Researcher: The target is a condensation domain-containing protein from Adineta steineri, possibly just one domain of it: MTYQVISTLPLLGVERYCCLDGGWSTIAHAAHMSGNYSILIRNASTALQCLLKRHSRMRTRLRVDSNQYFLDNLQYNSEQLSSDLFFSAIEISNESWQEIVERRCNQDPYSNNGTVIFPMFHFMLLYYSQQSDDQLFHLVLFQNHCVSDGISGFILINEFLTLATTSNSLEISEPLNTEILPLLG

The starting binder is this nanobody: EVQLVESGGGLVQPGGSLRLSCTTSTSIFRKLELGWYRQAPGKQRELVASINTRGSPYYADSMKGRFTISRDNARNTVFLEMNNLTTEDTAVYYCNALDLPRGKEAKMYWGQGTQVTVSS

The two are predicted to dock like this:
Amino acid sequence: MTYQVISTLPLLGVERYCCLDGGWSTIAHAAHMSGNYSILIRNASTALQCLLKRHSRMRTRLRVDSNQYFLDNLQYNSEQLSSDLFFSAIEISNESWQEIVERRCNQDPYSNNGTVIFPMFHFMLLYYSQQSDDQLFHLVLFQNHCVSDGISGFILINEFLTLATTSNSLEISEPLNTEILPLLG
Amino acid sequence: EVQLVESGGGLVQPGGSLRLSCTTSTSIFRKLELGWYRQAPGKQRELVASINTRGSPYYADSMKGRFTISRDNARNTVFLEMNNLTTEDTAVYYCNALDLPRGKEAKMYWGQGTQVTVSS
């Protein structure tokens, strides 16, 4: 798999403060919602492709080379930046939503033999098995701390929801509330 | 593992009607949410209608009142009835199934598509 790199930022000196932990910190933002979450699942790919075009920070990877850290900005390419990399929907059954989020935040973010973190963000929809169309669910945005100060997690969640419901904005209510999870790291 | 086969597409004049069908042999049909998407040349694929496991339909705003989705669980079939067709409805129509399994990630399955052409 070969991504096209547009630009690279070497992480040198103290002004790269958020990445001093080597990219191990993950921030989670959660929205507690109700409504027809299956429509959100069905529209997620389109919404994510719009976000990926719009925000170069979402096409950023952390790369380690000879104990040196780099942030690579990748060229947008819808075939290489598959929406499945950035979105998942999981039914809650034997765990609380908080336990699922905590486990994801503590997951080793590195891939490719410990040399790359990519993607550096992920939307996770957590839903319950219910019989009504007013179903409770949680939309959680995970961001690596190295890229989190470019765009607020609440702004991204709202933008994603707006894009996923723009041409079909029925059945999904405005978020009932938004919770900020503690930073993990 | 879920294979979807569409039929019923074709050529129709503006103002005409068409009925699309999609069948599968899966044993989990009753647990699938079913839908129809379409893709016109040069455009992104878009949701047209969906129907949940309880038979409740959803329609995109532009299709409301003209299209009807229904399902027959005994025959593992989902239908899309399209009325008052215009040239803007010309597209490849795809059957879709959404599986929301317990404790696992949601999965989508796609048919091969059937062409609908509305022209005078």

Where does it sit?

Modeller: Against a helical stretch around the target's Arg42, neighbouring strands that include Ala89 to Glu91 and Tyr127, and loops near Asp133 and Asn168. Numbering runs sequentially along each chain and follows no antibody scheme. All structures and outcomes here are computed rather than measured, with each swap judged by its predicted interface.

Researcher: What does Asn96 to Tyr do? This CDR3 asparagine hydrogen-bonds to the target's Arg42.

Modeller: It is predicted to be damaging. The variant has no reliable placement on the target, so its contacts can't be read. An aromatic ring may be too bulky where a small amide meets the arginine.

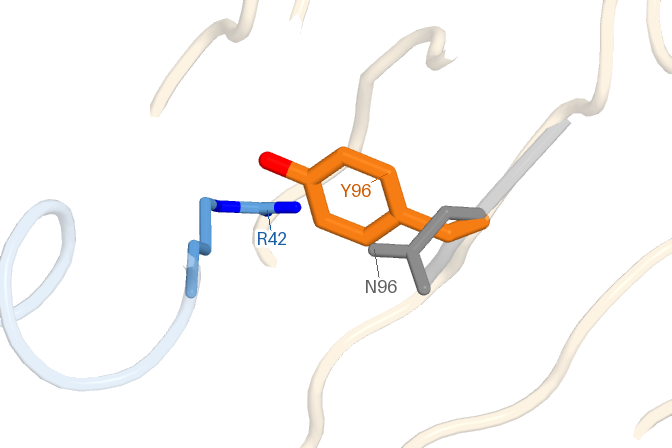
Asn96 to Tyr, overlaid on the earlier pose by target Arg42, with the old side chain gray, the new one orange and target residues blue. Only one of the repeated predictions is pictured each time, with dashes for its possible hydrogen bonds; only those that persist from model to model count as bonds in the text.

Researcher: And Gly103 to Ser, in CDR3? The glycine only grazes the target's Glu91 and Ser93.

Modeller: Predicted affinity is lower, and the binding position becomes uncertain. Such faint contacts explain little, but the loop may need a backbone shape that glycine adopts most easily.

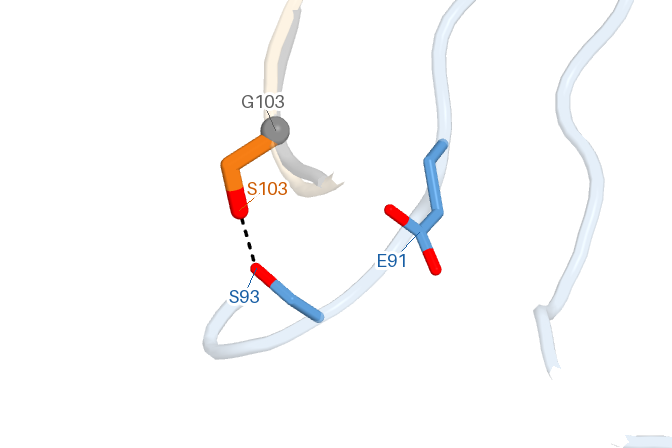
Gly103 to Ser, with target Glu91 and Ser93.

Researcher: Take Ser50 to Arg with Tyr58 to Val, both in CDR2. Ser50 rests against the target's Arg42, while Tyr58 lies on its Ile39 and Glu171 and hydrogen-bonds to its Asn168 backbone.

Modeller: The pair is predicted to bind worse, with no dependable pose. One arginine may repel the other, and valine cannot make tyrosine's hydrogen bond, but this variant doesn't separate the two.

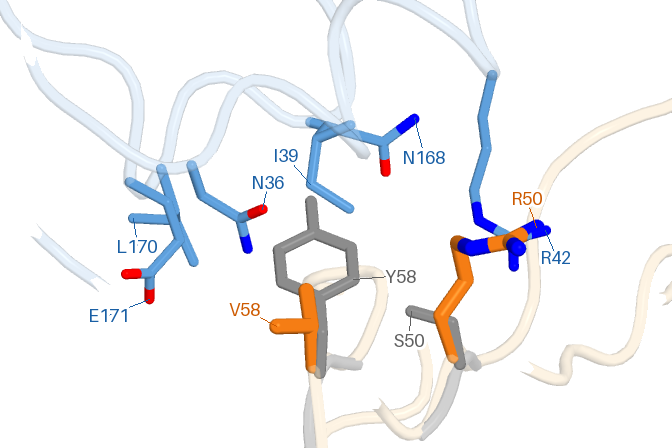
Ser50 to Arg and Tyr58 to Val, overlaid on the earlier pose near target Ile39, Arg42, Asn168 and Glu171.

Researcher: What about Tyr58 to Lys with Glu105 to Gln? Tyr58 has those same partners, and Glu105 in CDR3 leans on the target's Ile90.

Modeller: The predicted effect is negative, and the docking is again unresolved. The swaps add a positive charge and remove a negative one, but neither can be singled out.

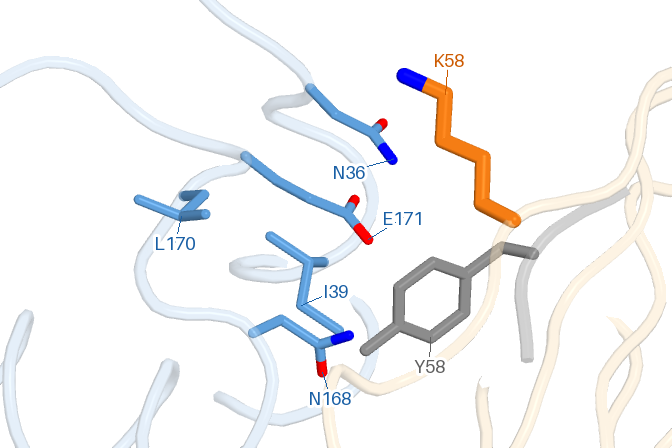
Tyr58 to Lys, with target Ile39, Asn168 and Glu171.

Researcher: How does Leu98 to Val fare? This CDR3 leucine sits against the target's Ser38 and Arg42.

Modeller: The modelled interface deteriorates, leaving no trustworthy arrangement. Valine is also hydrophobic, but it is shorter and branches closer to the backbone, so it probably fills that space less well.

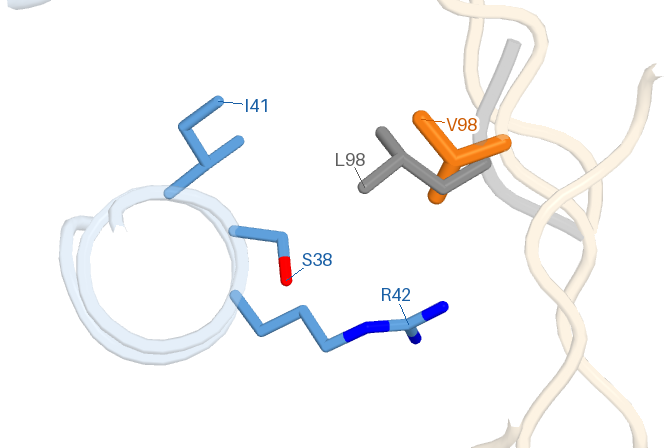
Leu98 to Val, overlaid on the earlier pose by target Ser38, Ile41 and Arg42.

Researcher: And Ser50 to Arg by itself, replacing the serine that touches the target's Arg42?

Modeller: That is predicted to be damaging, with no settled binding position. A long, positive side chain likely crowds and repels Arg42. It could account for the earlier pair's result, so valine at 58 remains unjudged.

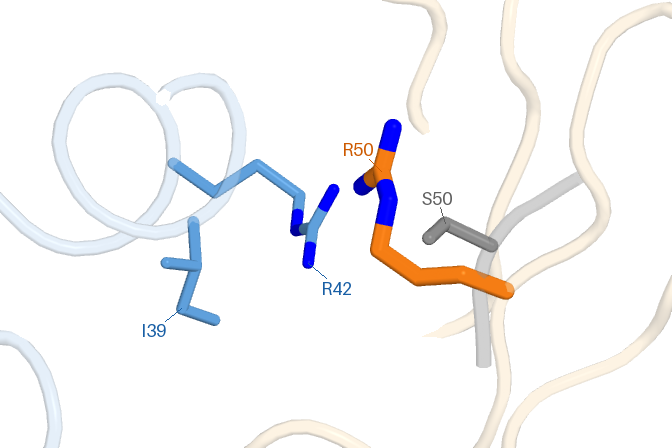
Ser50 to Arg, with target Ile39 and Arg42.

Researcher: What of Tyr58 to Asn? The tyrosine still contacts the target's Ile39, Glu171 and Asn168 backbone.

Modeller: Predicted affinity is higher, and this becomes the baseline. Of those contacts, Asn58 keeps only Ile39. However, the binder's Tyr59 backbone now hydrogen-bonds to the target's Asn168, and framework Asp61 meets the target's Ser167 with a backbone-to-backbone hydrogen bond. The smaller residue plausibly lets this stretch settle against the target loop.

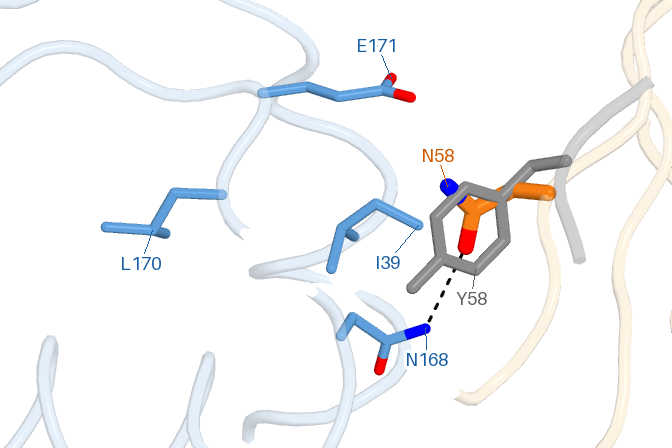
Tyr58 to Asn, with target Ile39, Asn168, Leu170 and Glu171.

Researcher: Next is Pro101 to Gly in CDR3, where the proline just brushes the target's Glu91 and Tyr127.

Modeller: The modelled interface improves, so Gly101 joins Asn58 in the baseline. The glycine makes just as little contact, but its neighbours shift. The binder's Leu100 gains contact with the target's Tyr37 and a backbone hydrogen bond to Tyr127. Binder Glu105 moves from target Ile90 to Ser88, and binder Arg102 stops lying against target Glu91. Removing proline's rigid ring may let the loop fit better.

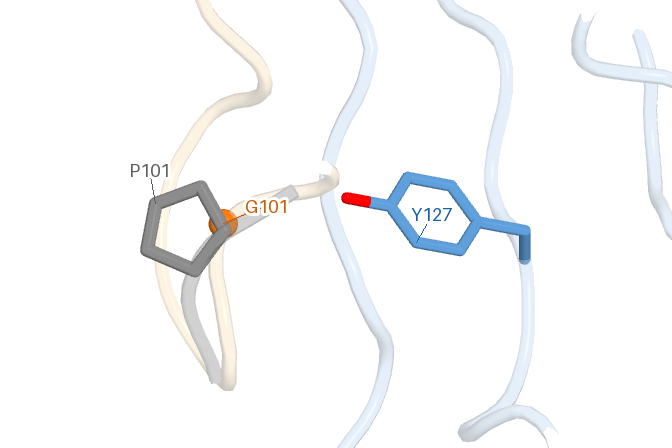
Pro101 to Gly, with target Tyr127.

Researcher: What about Gly103 to Thr? In this baseline, the glycine's backbone hydrogen-bonds to the target's Glu91.

Modeller: It is predicted to bind worse. Thr103 loses that bond and hardly reaches Glu91, and the binder's Glu105 leaves the target's Ser88. Taken with the serine result, this suggests the loop prefers no side chain here.

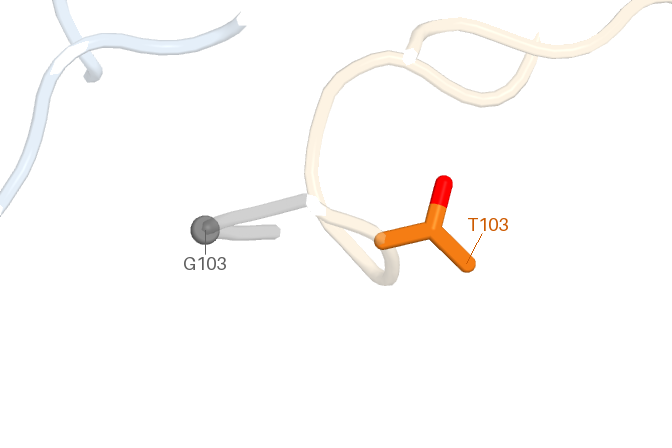
Gly103 to Thr, with the earlier binder overlaid on the new pose and no target residue near enough to draw.

Researcher: Now Lys31 to Ser with Arg102 to Ser. Lys31 in CDR1 has no lasting target contact, and the Arg102 backbone in CDR3 hydrogen-bonds to the target's Glu91.

Modeller: Together they are predicted to be advantageous, and both enter the baseline. Ser31 stays clear of the target and Ser102 only skims Glu91, so the contacts don't explain the gain. Two long, positive side chains are gone, but neither swap can take the credit alone.

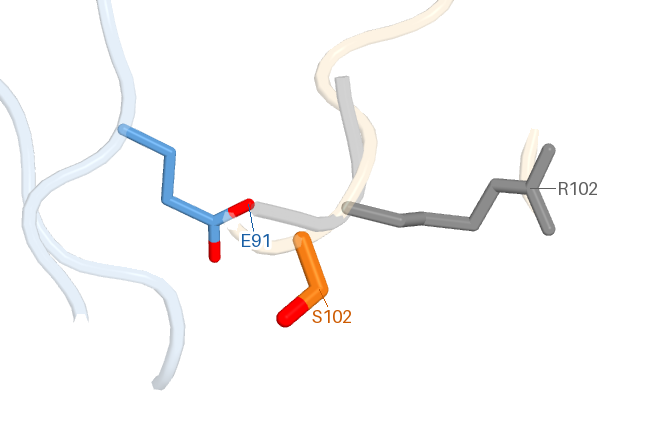
Arg102 to Ser, with target Glu91.

Researcher: And Glu105 to Lys? The glutamate is by now back against the target's Ile90.

Modeller: The predicted effect is negative. Lys105 touches the target's Ser88 as well as Ile90, and the binder's Asn58 reaches target Glu171, so extra contacts are no guarantee. The charge reversal may be unfavourable, though the contacts don't show why.

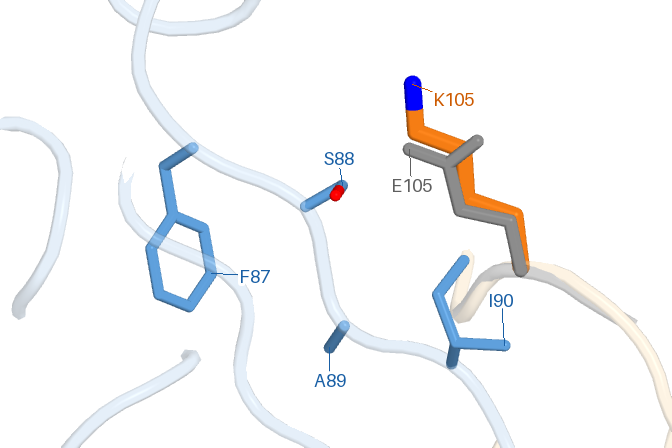
Glu105 to Lys, with target Phe87, Ser88, Ala89 and Ile90.

Researcher: Consider Glu33 to Asp with Met108 to Phe. Glu33 in CDR1 hydrogen-bonds to the target's Ser38 and, through backbone, to Arg42. Met108 in CDR3 covers the target's Ile41 and Arg42.

Modeller: Predicted affinity falls. Asp33 keeps both bonds and adds a salt bridge to Arg42, while Phe108 keeps methionine's partners. The binder's framework Tyr37 trades its hydrogen bond with the Arg42 backbone for one with the side chain. The shorter acid or the stiffer ring may disturb the fit, but the cause is unresolved.

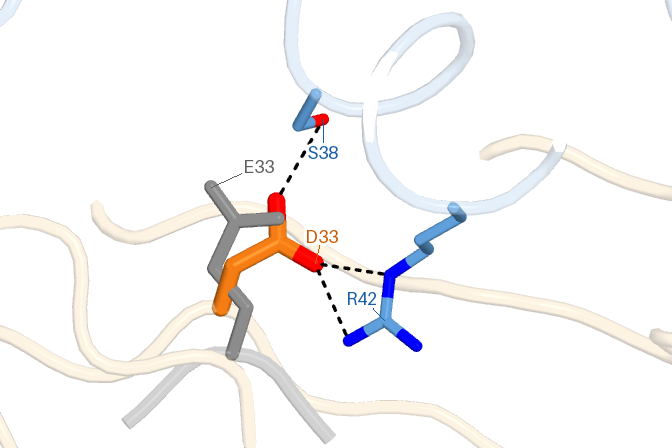
Glu33 to Asp, with target Ser38 and Arg42.

Researcher: What does Thr53 to Ser do? This CDR2 threonine makes no consistent contact with the target.

Modeller: It is predicted to be tolerated, with about the same result, and the baseline keeps threonine. Ser53 also stays off the target, although the binder's Glu33 and Tyr37 pick up further contact with target Arg42. A methyl group outside the interface probably matters little.

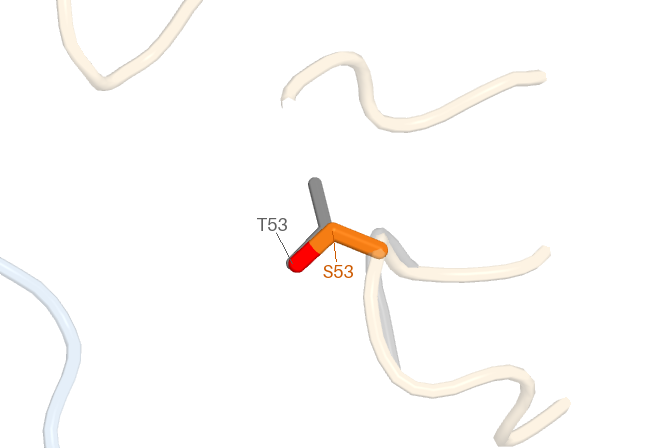
Thr53 to Ser, with no target residue near enough to draw.

Researcher: And Glu33 to Ser, at the residue bonded to the target's Ser38 and Arg42?

Modeller: The modelled interface deteriorates. Ser33 keeps the backbone bond to Arg42 and adds another hydrogen bond to it, but loses Ser38. The binder's Tyr37 again switches to the Arg42 side chain, and its Arg54 loses a salt bridge with target Asp133. Glutamate's length and charge may help hold the whole arrangement in place.

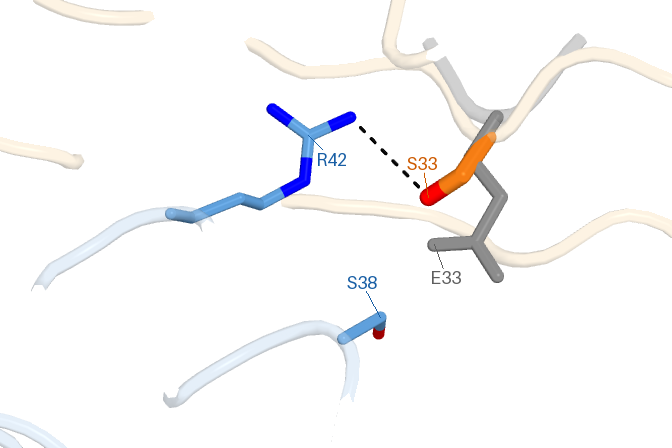
Glu33 to Ser, with target Ser38 and Arg42.

Researcher: Suppose two starting residues return, with Asn58 to Tyr and Ser102 to Arg. Asn58 touches the target's Ile39, and Ser102 is only fleetingly near its Glu91.

Modeller: That variant is predicted to bind worse. Tyr58 regains target Glu171 and Arg102 regains its backbone bond to Glu91, but the binder's Asp61 loses its hydrogen bonds to target Ser167 and Ser169. This fits the idea that tyrosine holds that stretch away, though Arg102 may contribute too.

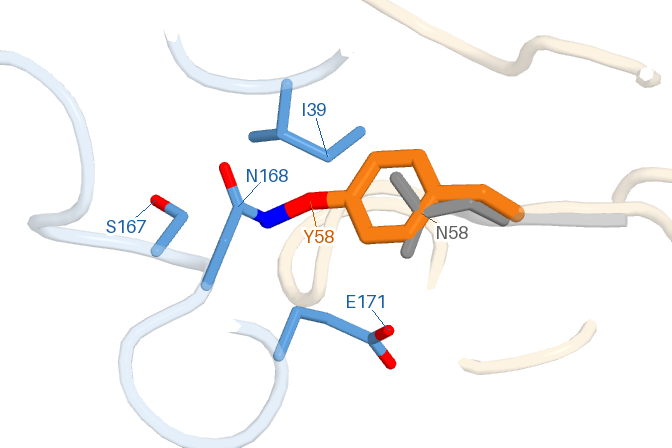
Asn58 to Tyr, with target Ile39, Ser167, Asn168 and Glu171.

Researcher: What about Asn96 to Arg, replacing the amide that hydrogen-bonds to the target's Arg42?

Modeller: It is predicted to bind far worse, and no credible pose emerges. As with tyrosine, bulk is a likely problem, here compounded by a positive charge facing another.

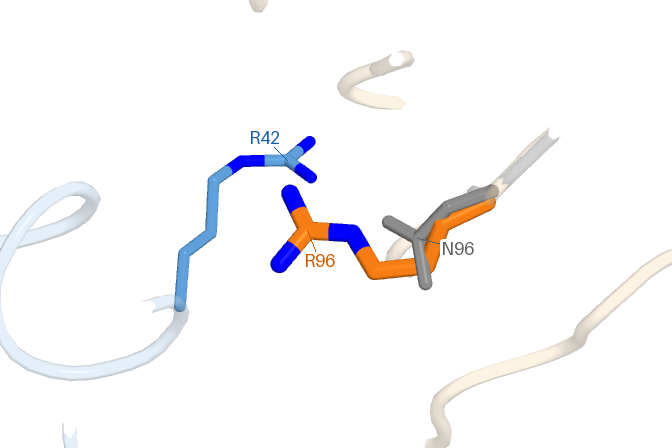
Asn96 to Arg, overlaid on the earlier pose by target Arg42.

Researcher: Which design comes out best overall?

Modeller: The baseline carrying Lys31 to Ser, Tyr58 to Asn, Pro101 to Gly and Arg102 to Ser. It is predicted to bind far better than the start, although confidence in its interface is only moderate. Its sequence is: EVQLVESGGGLVQPGGSLRLSCTTSTSIFRSLELGWYRQAPGKQRELVASINTRGSPNYADSMKGRFTISRDNARNTVFLEMNNLTTEDTAVYYCNALDLGSGKEAKMYWGQGTQVTVSS

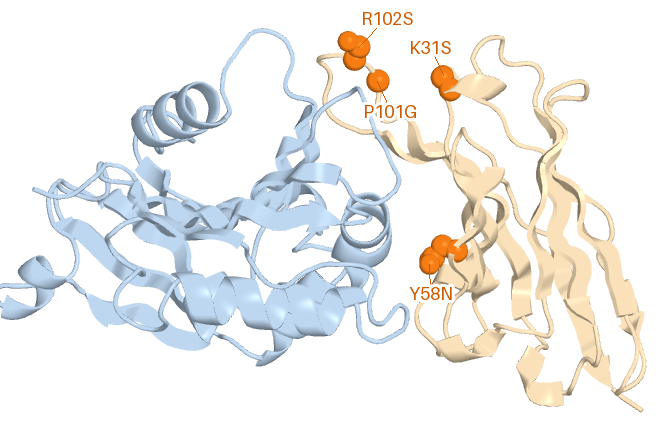
The final complex, with the target pale blue, the binder pale orange and side chains that differ from the start as orange spheres.

Researcher: So what does this target want from a binder?

Modeller: The predictions favor a close fit around the target's Arg42. On the binder, that means glutamate at 33, which also bonds to target Ser38, small neutral polar residues at 50 and 96, and leucine at 98. Tyr37, Leu47 and Met108 complete that pocket, while the binder's Asn52 and Arg54 hold target Asp133, though none of these is tested alone.

At the edges, they favor a compact asparagine at 58, with binder Tyr59 and Asp61 meeting the target's Ser167 to Ser169. In CDR3 they favor glycines at 101 and 103, in a loop that lays Leu100 against target Tyr37 and Tyr127 and makes backbone bonds to Ala89 and Glu91. Serines at 31 and 102 are favored as a pair. They argue against arginine at 50 or 96, a ring at 96, shortening 98, serine at 33, a side chain at 103 and lysine in place of Glu105.